# Notebook: a minibinder against a thioredoxin-like fold protein

The target is a bacterial thioredoxin-like fold domain-containing protein.

Target sequence: MSSNNKSLDDYEVTMLVLDGCGHCADAKEKLKDRIASGKIKIGNLSNDESARKLAALHNVKGAPTLILKDKTTNFTEACNISPDGKRAVCKHNKVDL

Starting binder sequence: NLNASFKELKKMMQFAGNLFNNVEKKLTSEKLKEKAFEEFQKLQNAFKEVEKTGASKKSKRRFLKQFKIFIKEMKKLLKAN

In silico complex, binder last:
């Protein structure tokens, strides 16, 4: 039994983005199915105060950034999107997207 | 207390996750942050055993003990910060 392995469905996932950000546009395209299904939510730093508060809480310095919140424990961390768009790479976790 | 329900244990685990998020943010060194995470992982593993065993008496006892240790260690790390 692989109950210790975590998947994307074990997390609430938010992609923090900025208006006019080319890397954000690239990330949205690579992850468009996840966004369309609701598995990844968009938080727009340019016009959404809750997204800005979330970025401040996690000391986010750039966009795009993924925020992964563990549904069981509420443990939360900011993560980079791998260059191929297939993983969230965090300090403590790597999660297939 | 071993009479705690699974719902109560889950709330304790969520409280611990929120506490860990806050403590890690306040810690000034990576070594202190790593030590905090190691203690958090021990607690997560104890909770996984609660889930796996259907909240058996042994798994609940281990989780409750580890929860108290986790709280003490977070306070200790903040004081050492």
């Amino acid at each position: 039994m692989s109950s210790n392995n975590k998947s994307l469905d074990d997390y609430e996932v938010t992609m923090l983005v900025l208006d006019g950000c080319g890397h954000c546009a690239d990330a949205k395209e690579k992850l468009k199915d996840r966004i369309a299904s609701g598995k990844i939510k968009i938080g727009n730093l340019s016009n959404d105060e809750s997204a800005r508060k979330l970025a401040a809480l996690h000391n986010v310095k750039g966009a795009p950034t993924l925020i992964l919140k563990d549904k069981t424990t509420n443990f939360t961390e900011a993560c980079n999107i791998s260059p191929d768009g297939k993983r969230a790479v965090c300090k403590h976790n790597k999660v297939d997207l | 207390n071993l009479n705690a329900s699974f719902k109560e244990l889950k709330k304790m685990m969520q409280f611990a996750g929120n506490l860990f998020n806050n403590v890690e943010k306040k810690l000034t060194s990576e070594k202190l942050k790593e030590k905090a995470f190691e203690e958090f992982q021990k607690l997560q593993n104890a909770f996984k055993e609660v889930e796996k065993t259907g909240a058996s008496k042994k798994s609940k006892r281990r989780f409750l003990k580890q929860f108290k240790i986790f709280i003490k260690e977070m306070k200790k790390l903040l004081k050492a910060n």

Every structure and outcome below is computed by a prediction model; none has been tested in the laboratory.

## Helix 1 beside K91 and N74

The first mutant carries E24R, a substitution in the binder's helix 1. It is predicted to be severely damaging, so the starting design stays the best design so far. E24 forms a salt bridge with the target's K91 and a hydrogen bond to H92. With R24 the model no longer settles on a reliable placement of the binder, so no new contacts can be read. A likely contributor is the charge reversal, which removes the attraction to K91.

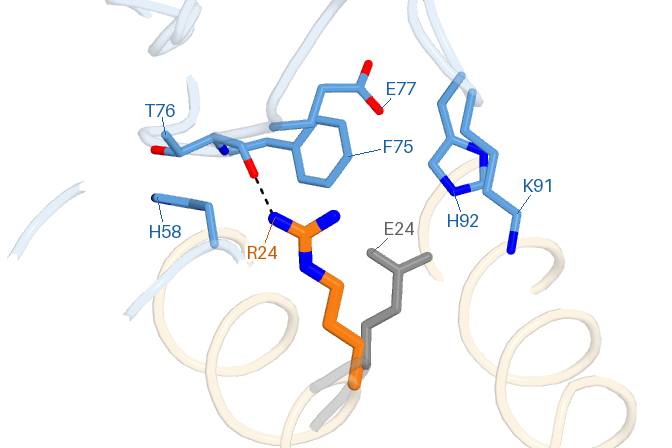
Close-up of E24R, with the old side chain in gray, the new one in orange and target residues H58, F75, T76, E77, K91 and H92 in blue. In every panel, a dashed line is a polar contact in that particular model; the text follows the consensus of the predictions, so the two can differ.

Next comes N18D, also in helix 1. This mutant is predicted to be advantageous and becomes the best design so far. N18 already hydrogen-bonds to the target's N74 and rests against it, and D18 keeps both contacts. The visible change is at the binder's Q14, which now hydrogen-bonds to the backbone of K71 and packs against T73. These extra contacts may account for the gain, though the model does not show how the new charge brings them about.

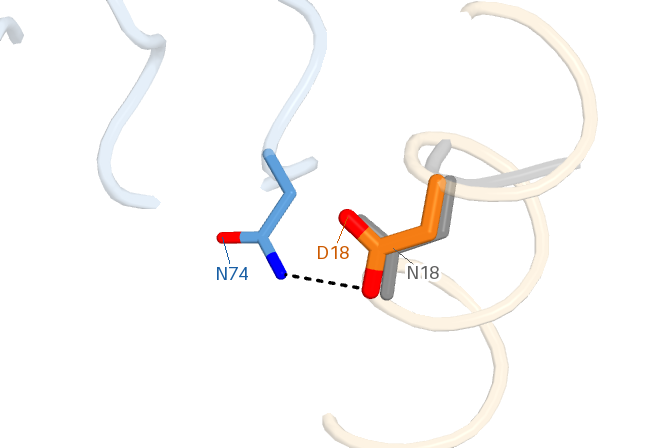
Close-up of N18D beside the target's N74.

## Helix 1 and the far part of helix 2

The next mutant pairs M12L in helix 1 with E51K in helix 2. Together they are predicted to be advantageous, and both are carried forward. Residue 12 has no lasting contact with the target before or after the change. Residue 51 only grazes the target's T72, as glutamate and as lysine alike. The contacts therefore don't explain the improvement, and nothing here separates one substitution from the other.

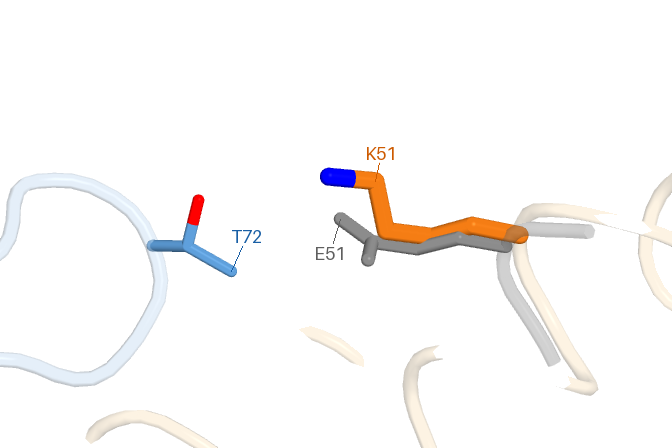
Close-up of E51K near the target's T72.

## Both helices against T73, N74 and F75

M13R in helix 1 is combined with F40L in helix 2. The double mutant is predicted to be severely damaging and is set aside. In the best design so far, M13 packs against the target's T73 and F40 against its F75. Afterward the predicted placement is too uncertain to interpret. Arginine brings a charge to a position held by a nonpolar side chain, while leucine lacks phenylalanine's aromatic ring. Either loss could matter, and the pair can't say which does.

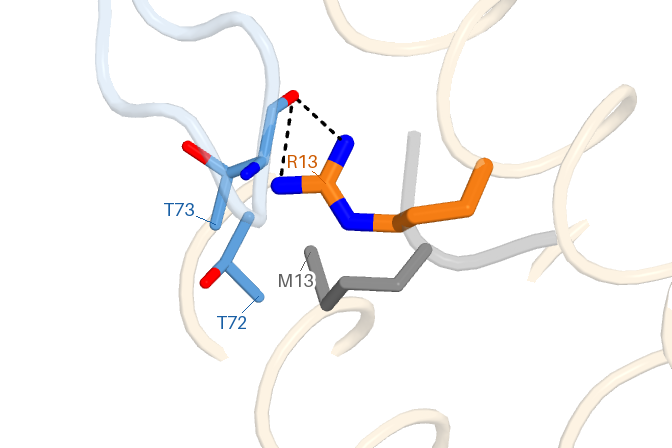
Close-up of M13R near the target's T72 and T73.

In the next mutant, two helix 1 positions change at once: Q14N and D18T. The outcome is again a large predicted loss, and neither substitution is kept. N14 still packs against the target's N74 but gives up T73 and the hydrogen bond to the K71 backbone. T18 loses the hydrogen bond to N74 and is left with only slight contact. Elsewhere, the binder's N21 and F37 also lose contacts, while E24 gains packing on H92. Both new side chains are shorter, which probably limits their reach, but their shares of the damage can't be divided.

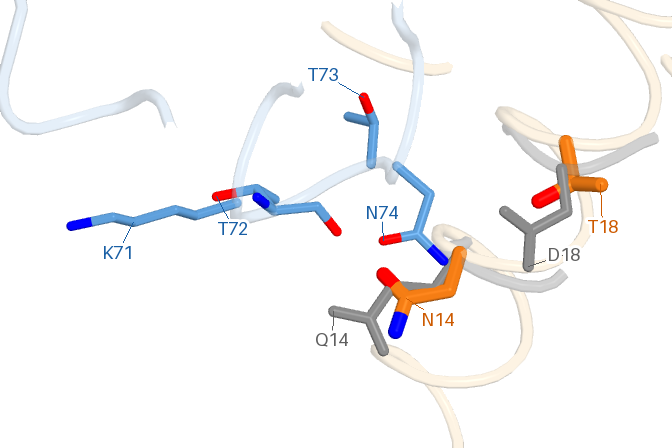
Close-up of Q14N and D18T, with the target's K71, T72, T73 and N74.

E24R now returns, this time in the improved background. It is still predicted to be severely damaging, and E24 stays. Here the placement can be read: R24 swaps the salt bridge with the target's K91 and the hydrogen bond to H92 for one hydrogen bond to the backbone of T76. That single contact apparently doesn't make up for the lost charge pairing.

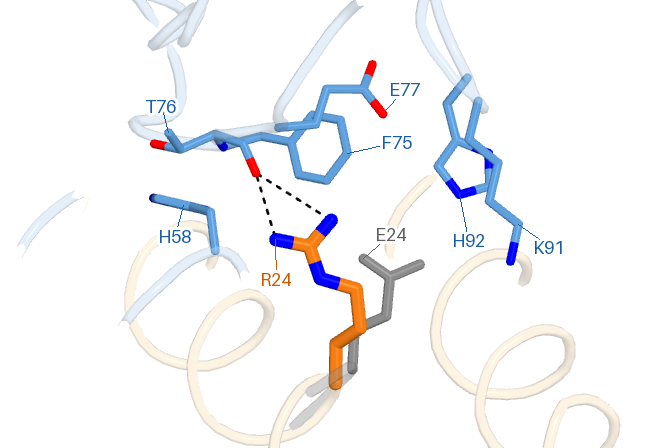
Close-up of E24R in the improved background, with the target's H58, F75, T76, E77, K91 and H92.

Q44V lies in helix 2. The mutant is predicted to be advantageous, and V44 joins the best design so far. Q44 makes only light contact with the target's D70 and T73, whereas V44 packs properly against T73. The binder's N21 loses its packing on F75 and T76, so the gain comes despite a cost elsewhere. A compact, nonpolar side chain probably suits the methyl group of T73 better than a polar amide.

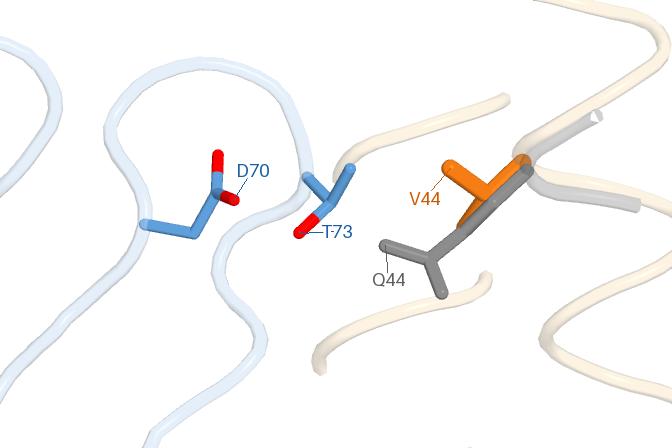
Close-up of Q44V near the target's D70 and T73.

## Helix 2 and helix 3 away from the target

E39A removes a charged side chain from helix 2. It is predicted to be tolerated, with no clear gain, so E39 remains. Neither glutamate nor alanine has a steady contact with the target, which fits the flat result.

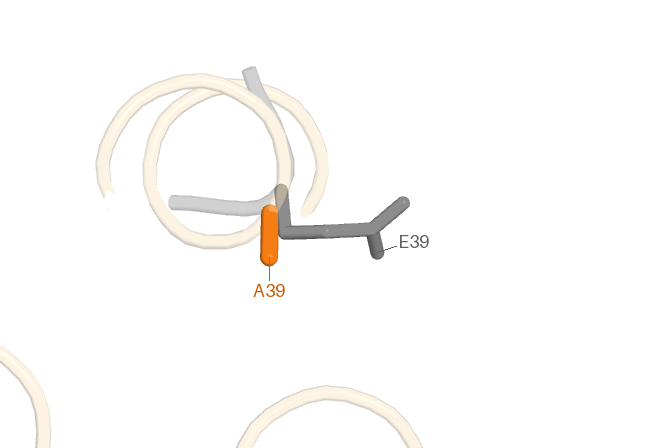
Close-up of E39A, where no target residue is close enough to be drawn.

K35M, also in helix 2, trades a positive charge for a nonpolar side chain. This mutant too is predicted to be tolerated, and K35 is retained. Position 35 makes no steady target contact in either form, so the interface has little reason to respond.

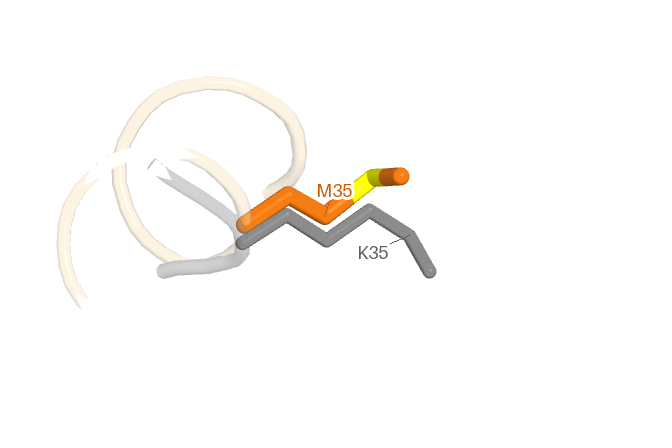
Close-up of K35M, where no target residue is close enough to be drawn.

I69R places a charge in the binder's helix 3. The prediction is again neutral, and I69 stays. Residue 69 doesn't meet the target in either form. The binder's N21 does pick up packing on F75 and T76 and a hydrogen bond to T76, yet these additions bring no predicted benefit.

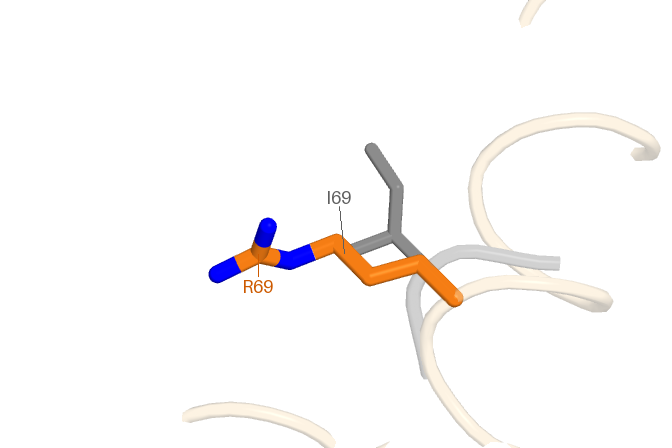
Close-up of I69R, where no target residue is close enough to be drawn.

## Helix 1 from L57 to K71

K25N shortens a helix 1 side chain that packs against the target's L57. The substitution is predicted to be tolerated but isn't adopted. N25 keeps only faint contact with A56 and L57. Meanwhile the binder's N21 gains a hydrogen bond and packing at T76, and F37 reaches M1. The weaker contact at L57 may be offset by these gains, or may simply matter little.

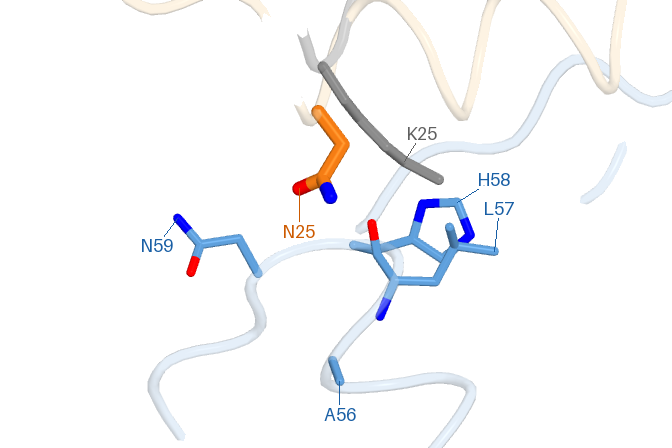
Close-up of K25N, with the target's A56, L57, H58 and N59.

Q14E changes an amide to an acid of almost the same size. It is predicted to be damaging, and Q14 is kept. E14 still packs against the target's N74 but loses T73 and the hydrogen bond to the K71 backbone. The binder's K10 takes up a hydrogen bond to that backbone and N21 regains F75, while K33 comes near the target's K91, which has the same charge. Since size hardly changes, the neutral amide itself seems to be what this spot favors.

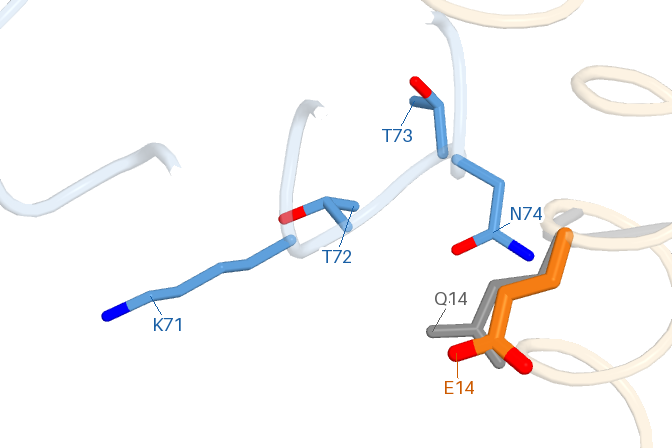
Close-up of Q14E, with the target's K71, T72, T73 and N74.

The next mutant combines F20M and K26A in helix 1 with K51E in helix 2. The trio is predicted to be tolerated, and none is carried forward. M20 packs against the target's F75 just as F20 does, which suggests that a long nonpolar side chain can stand in for the ring. Residue 26 has no steady contact in either form, and residue 51 still only skims T72.

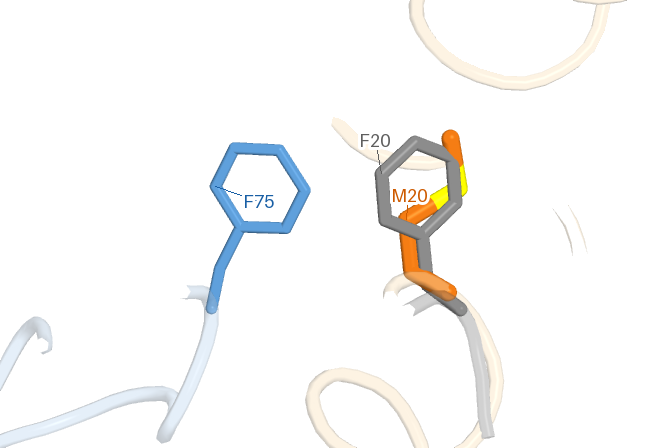
Close-up of F20M beside the target's F75.

M13L, Q14L and F37Y are tried together, the first two in helix 1 and the third in helix 2. This mutant is predicted to be damaging and is not kept. L13 still packs against the target's T73, and Y37 still covers F75 and H92. L14 packs against T73 and N74, and its own backbone hydrogen-bonds to N74, but the side-chain hydrogen bond to the K71 backbone is gone, as it must be with a nonpolar side chain. V44 and F47 also lose their packing on T73 and T72. The loss at position 14 is a plausible cause, not an isolated one.

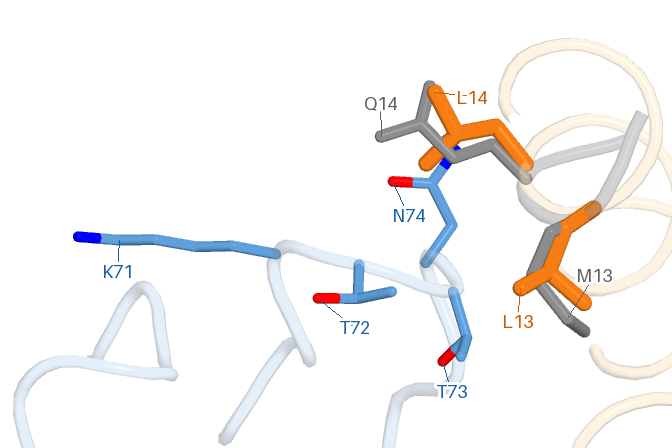
Close-up of M13L and Q14L, with the target's K71, T72, T73 and N74.

## Helix 2 at F75 and H92, and the binder's edges

F37Y is now tested alone. It is predicted to be tolerated, and F37 remains. Tyrosine keeps the packing on the target's F75 and H92, so the aromatic ring appears to be enough here, with the added hydroxyl bringing no evident advantage.

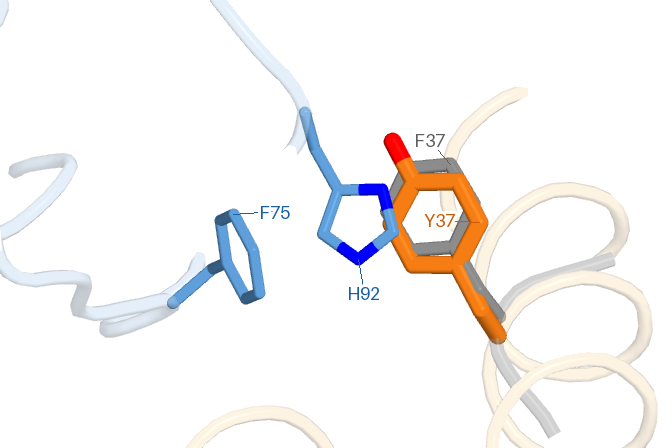
Close-up of F37Y beside the target's F75 and H92.

A4L in the binder's opening loop is joined by K42R in helix 2. The pair is predicted to be tolerated, and neither is adopted. Neither position touches the target steadily before or after. N21 gains packing on the target's T76, again without a predicted improvement.

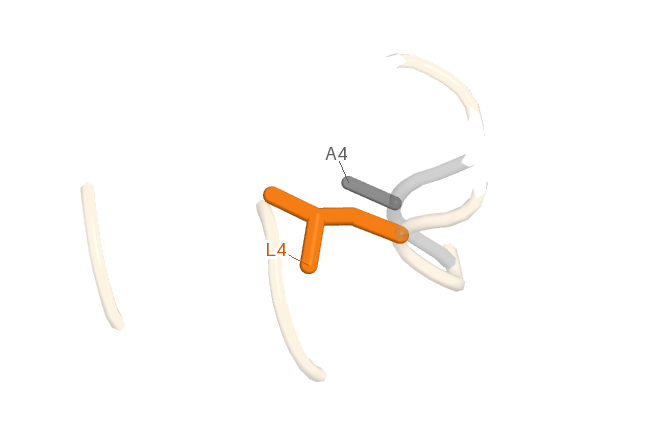
Close-up of A4L, where no target residue is close enough to be drawn.

## Helix 1 at H58, F75 and T76

One mutant now carries F20M, E24R and K25A, all in helix 1. The combination is predicted to be advantageous, and all three substitutions enter the best design so far. M20 keeps its packing on the target's F75. R24 gives up the salt bridge with K91 but hydrogen-bonds to H58 and to the backbone of T76, and A25 only lightly touches L57. N21 adds a hydrogen bond and packing at T76. E24R failed twice without these partners, so its new setting probably matters, but which change makes room for it isn't isolated.

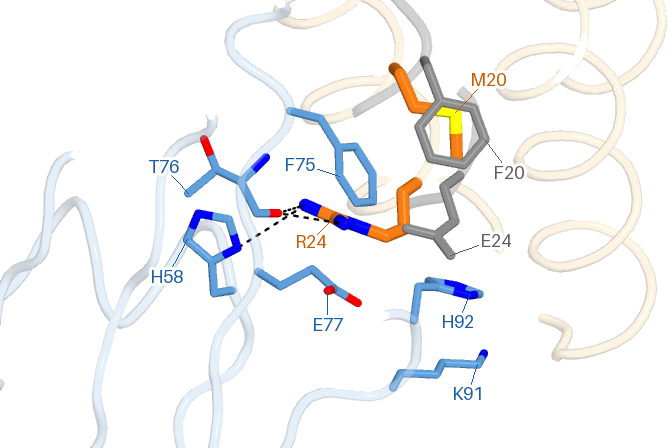
Close-up of F20M and E24R, with the target's H58, F75, T76, E77, K91 and H92.

F37T replaces the aromatic ring in helix 2 with a small polar side chain. It is predicted to be damaging, and F37 stays. T37 holds on to the target's H92 and meets M1, but loses F75. R24 packs on F75 instead and gives up its hydrogen bond to H58, while F40 and Q41 gain M1. Because tyrosine is tolerated here, the missing ring is the likeliest reason.

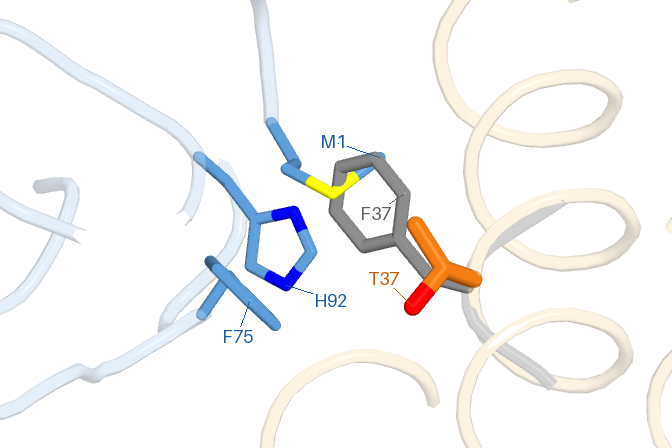
Close-up of F37T, with the target's M1, F75 and H92.

G17A in helix 1 is paired with V44I in helix 2. The double mutant is predicted to be severely damaging, and both original residues are retained. G17 lightly touches the target's T73, N74 and F75, while V44 packs against T73. After the change no dependable placement emerges. Both substitutions add bulk, which may crowd a close fit, but the two effects can't be separated.

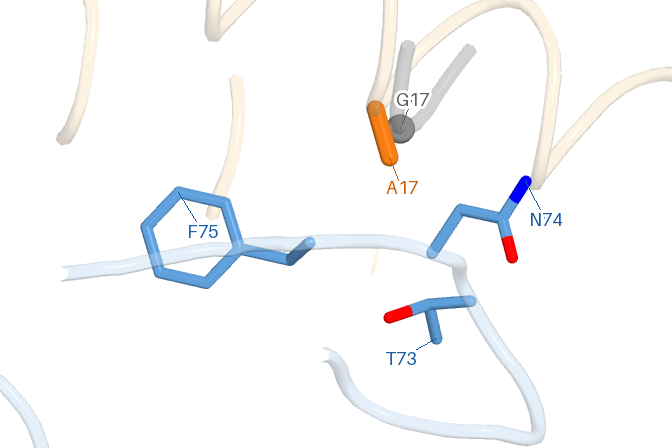
Close-up of G17A, with the target's T73, N74 and F75.

## The final design

The overall best is the mutant that brought in F20M/E24R/K25A, on top of N18D, M12L/E51K and Q44V. It is predicted to be far better than the starting design, with a confidently modelled interface.

Final binder sequence: NLNASFKELKKLMQFAGDLMNNVRAKLTSEKLKEKAFEEFQKLVNAFKEVKKTGASKKSKRRFLKQFKIFIKEMKKLLKAN

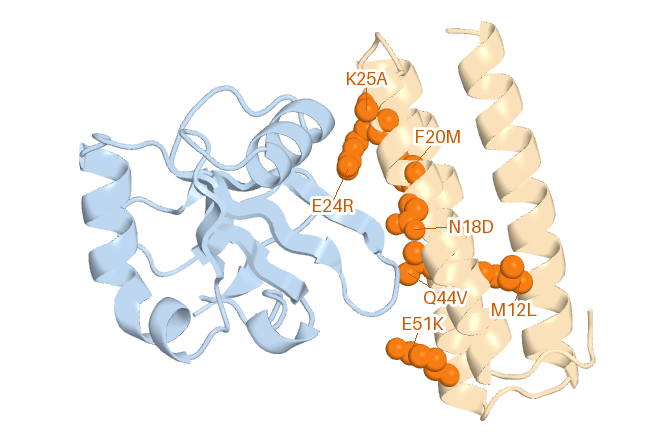
The whole final complex, with the target in pale blue, the binder in pale orange and the side chains that differ from the start shown as orange spheres.

## What this target wants from a binder

The predictions favor two helices gripping the target's stretch from K71 to T76, with further contacts at H58, K91 and H92.

In helix 1, position 14 favors glutamine: every mutant that replaces it does worse, though only Q14E tests it alone. Position 18 favors aspartate over asparagine, and threonine appears only in a damaging pair. Position 20 accepts phenylalanine or methionine against F75. Position 25 is permissive.

In helix 2, position 37 favors an aromatic ring, and position 44 favors valine over glutamine. F40 and F47 add nonpolar packing, but F40 is tested only in a pair and F47 not at all. E30 keeps a salt bridge with K91 in the final model, also untested.

Position 24 depends on context: arginine is predicted to help only alongside F20M and K25A. The predictions advise against a charge at 14, losing the ring at 37, and, more tentatively, a charge at 13 or added bulk at 17 and 44. Positions 35, 39 and 69, away from the target, tolerate change but offer no predicted gain. The benefit of M12L/E51K remains unexplained.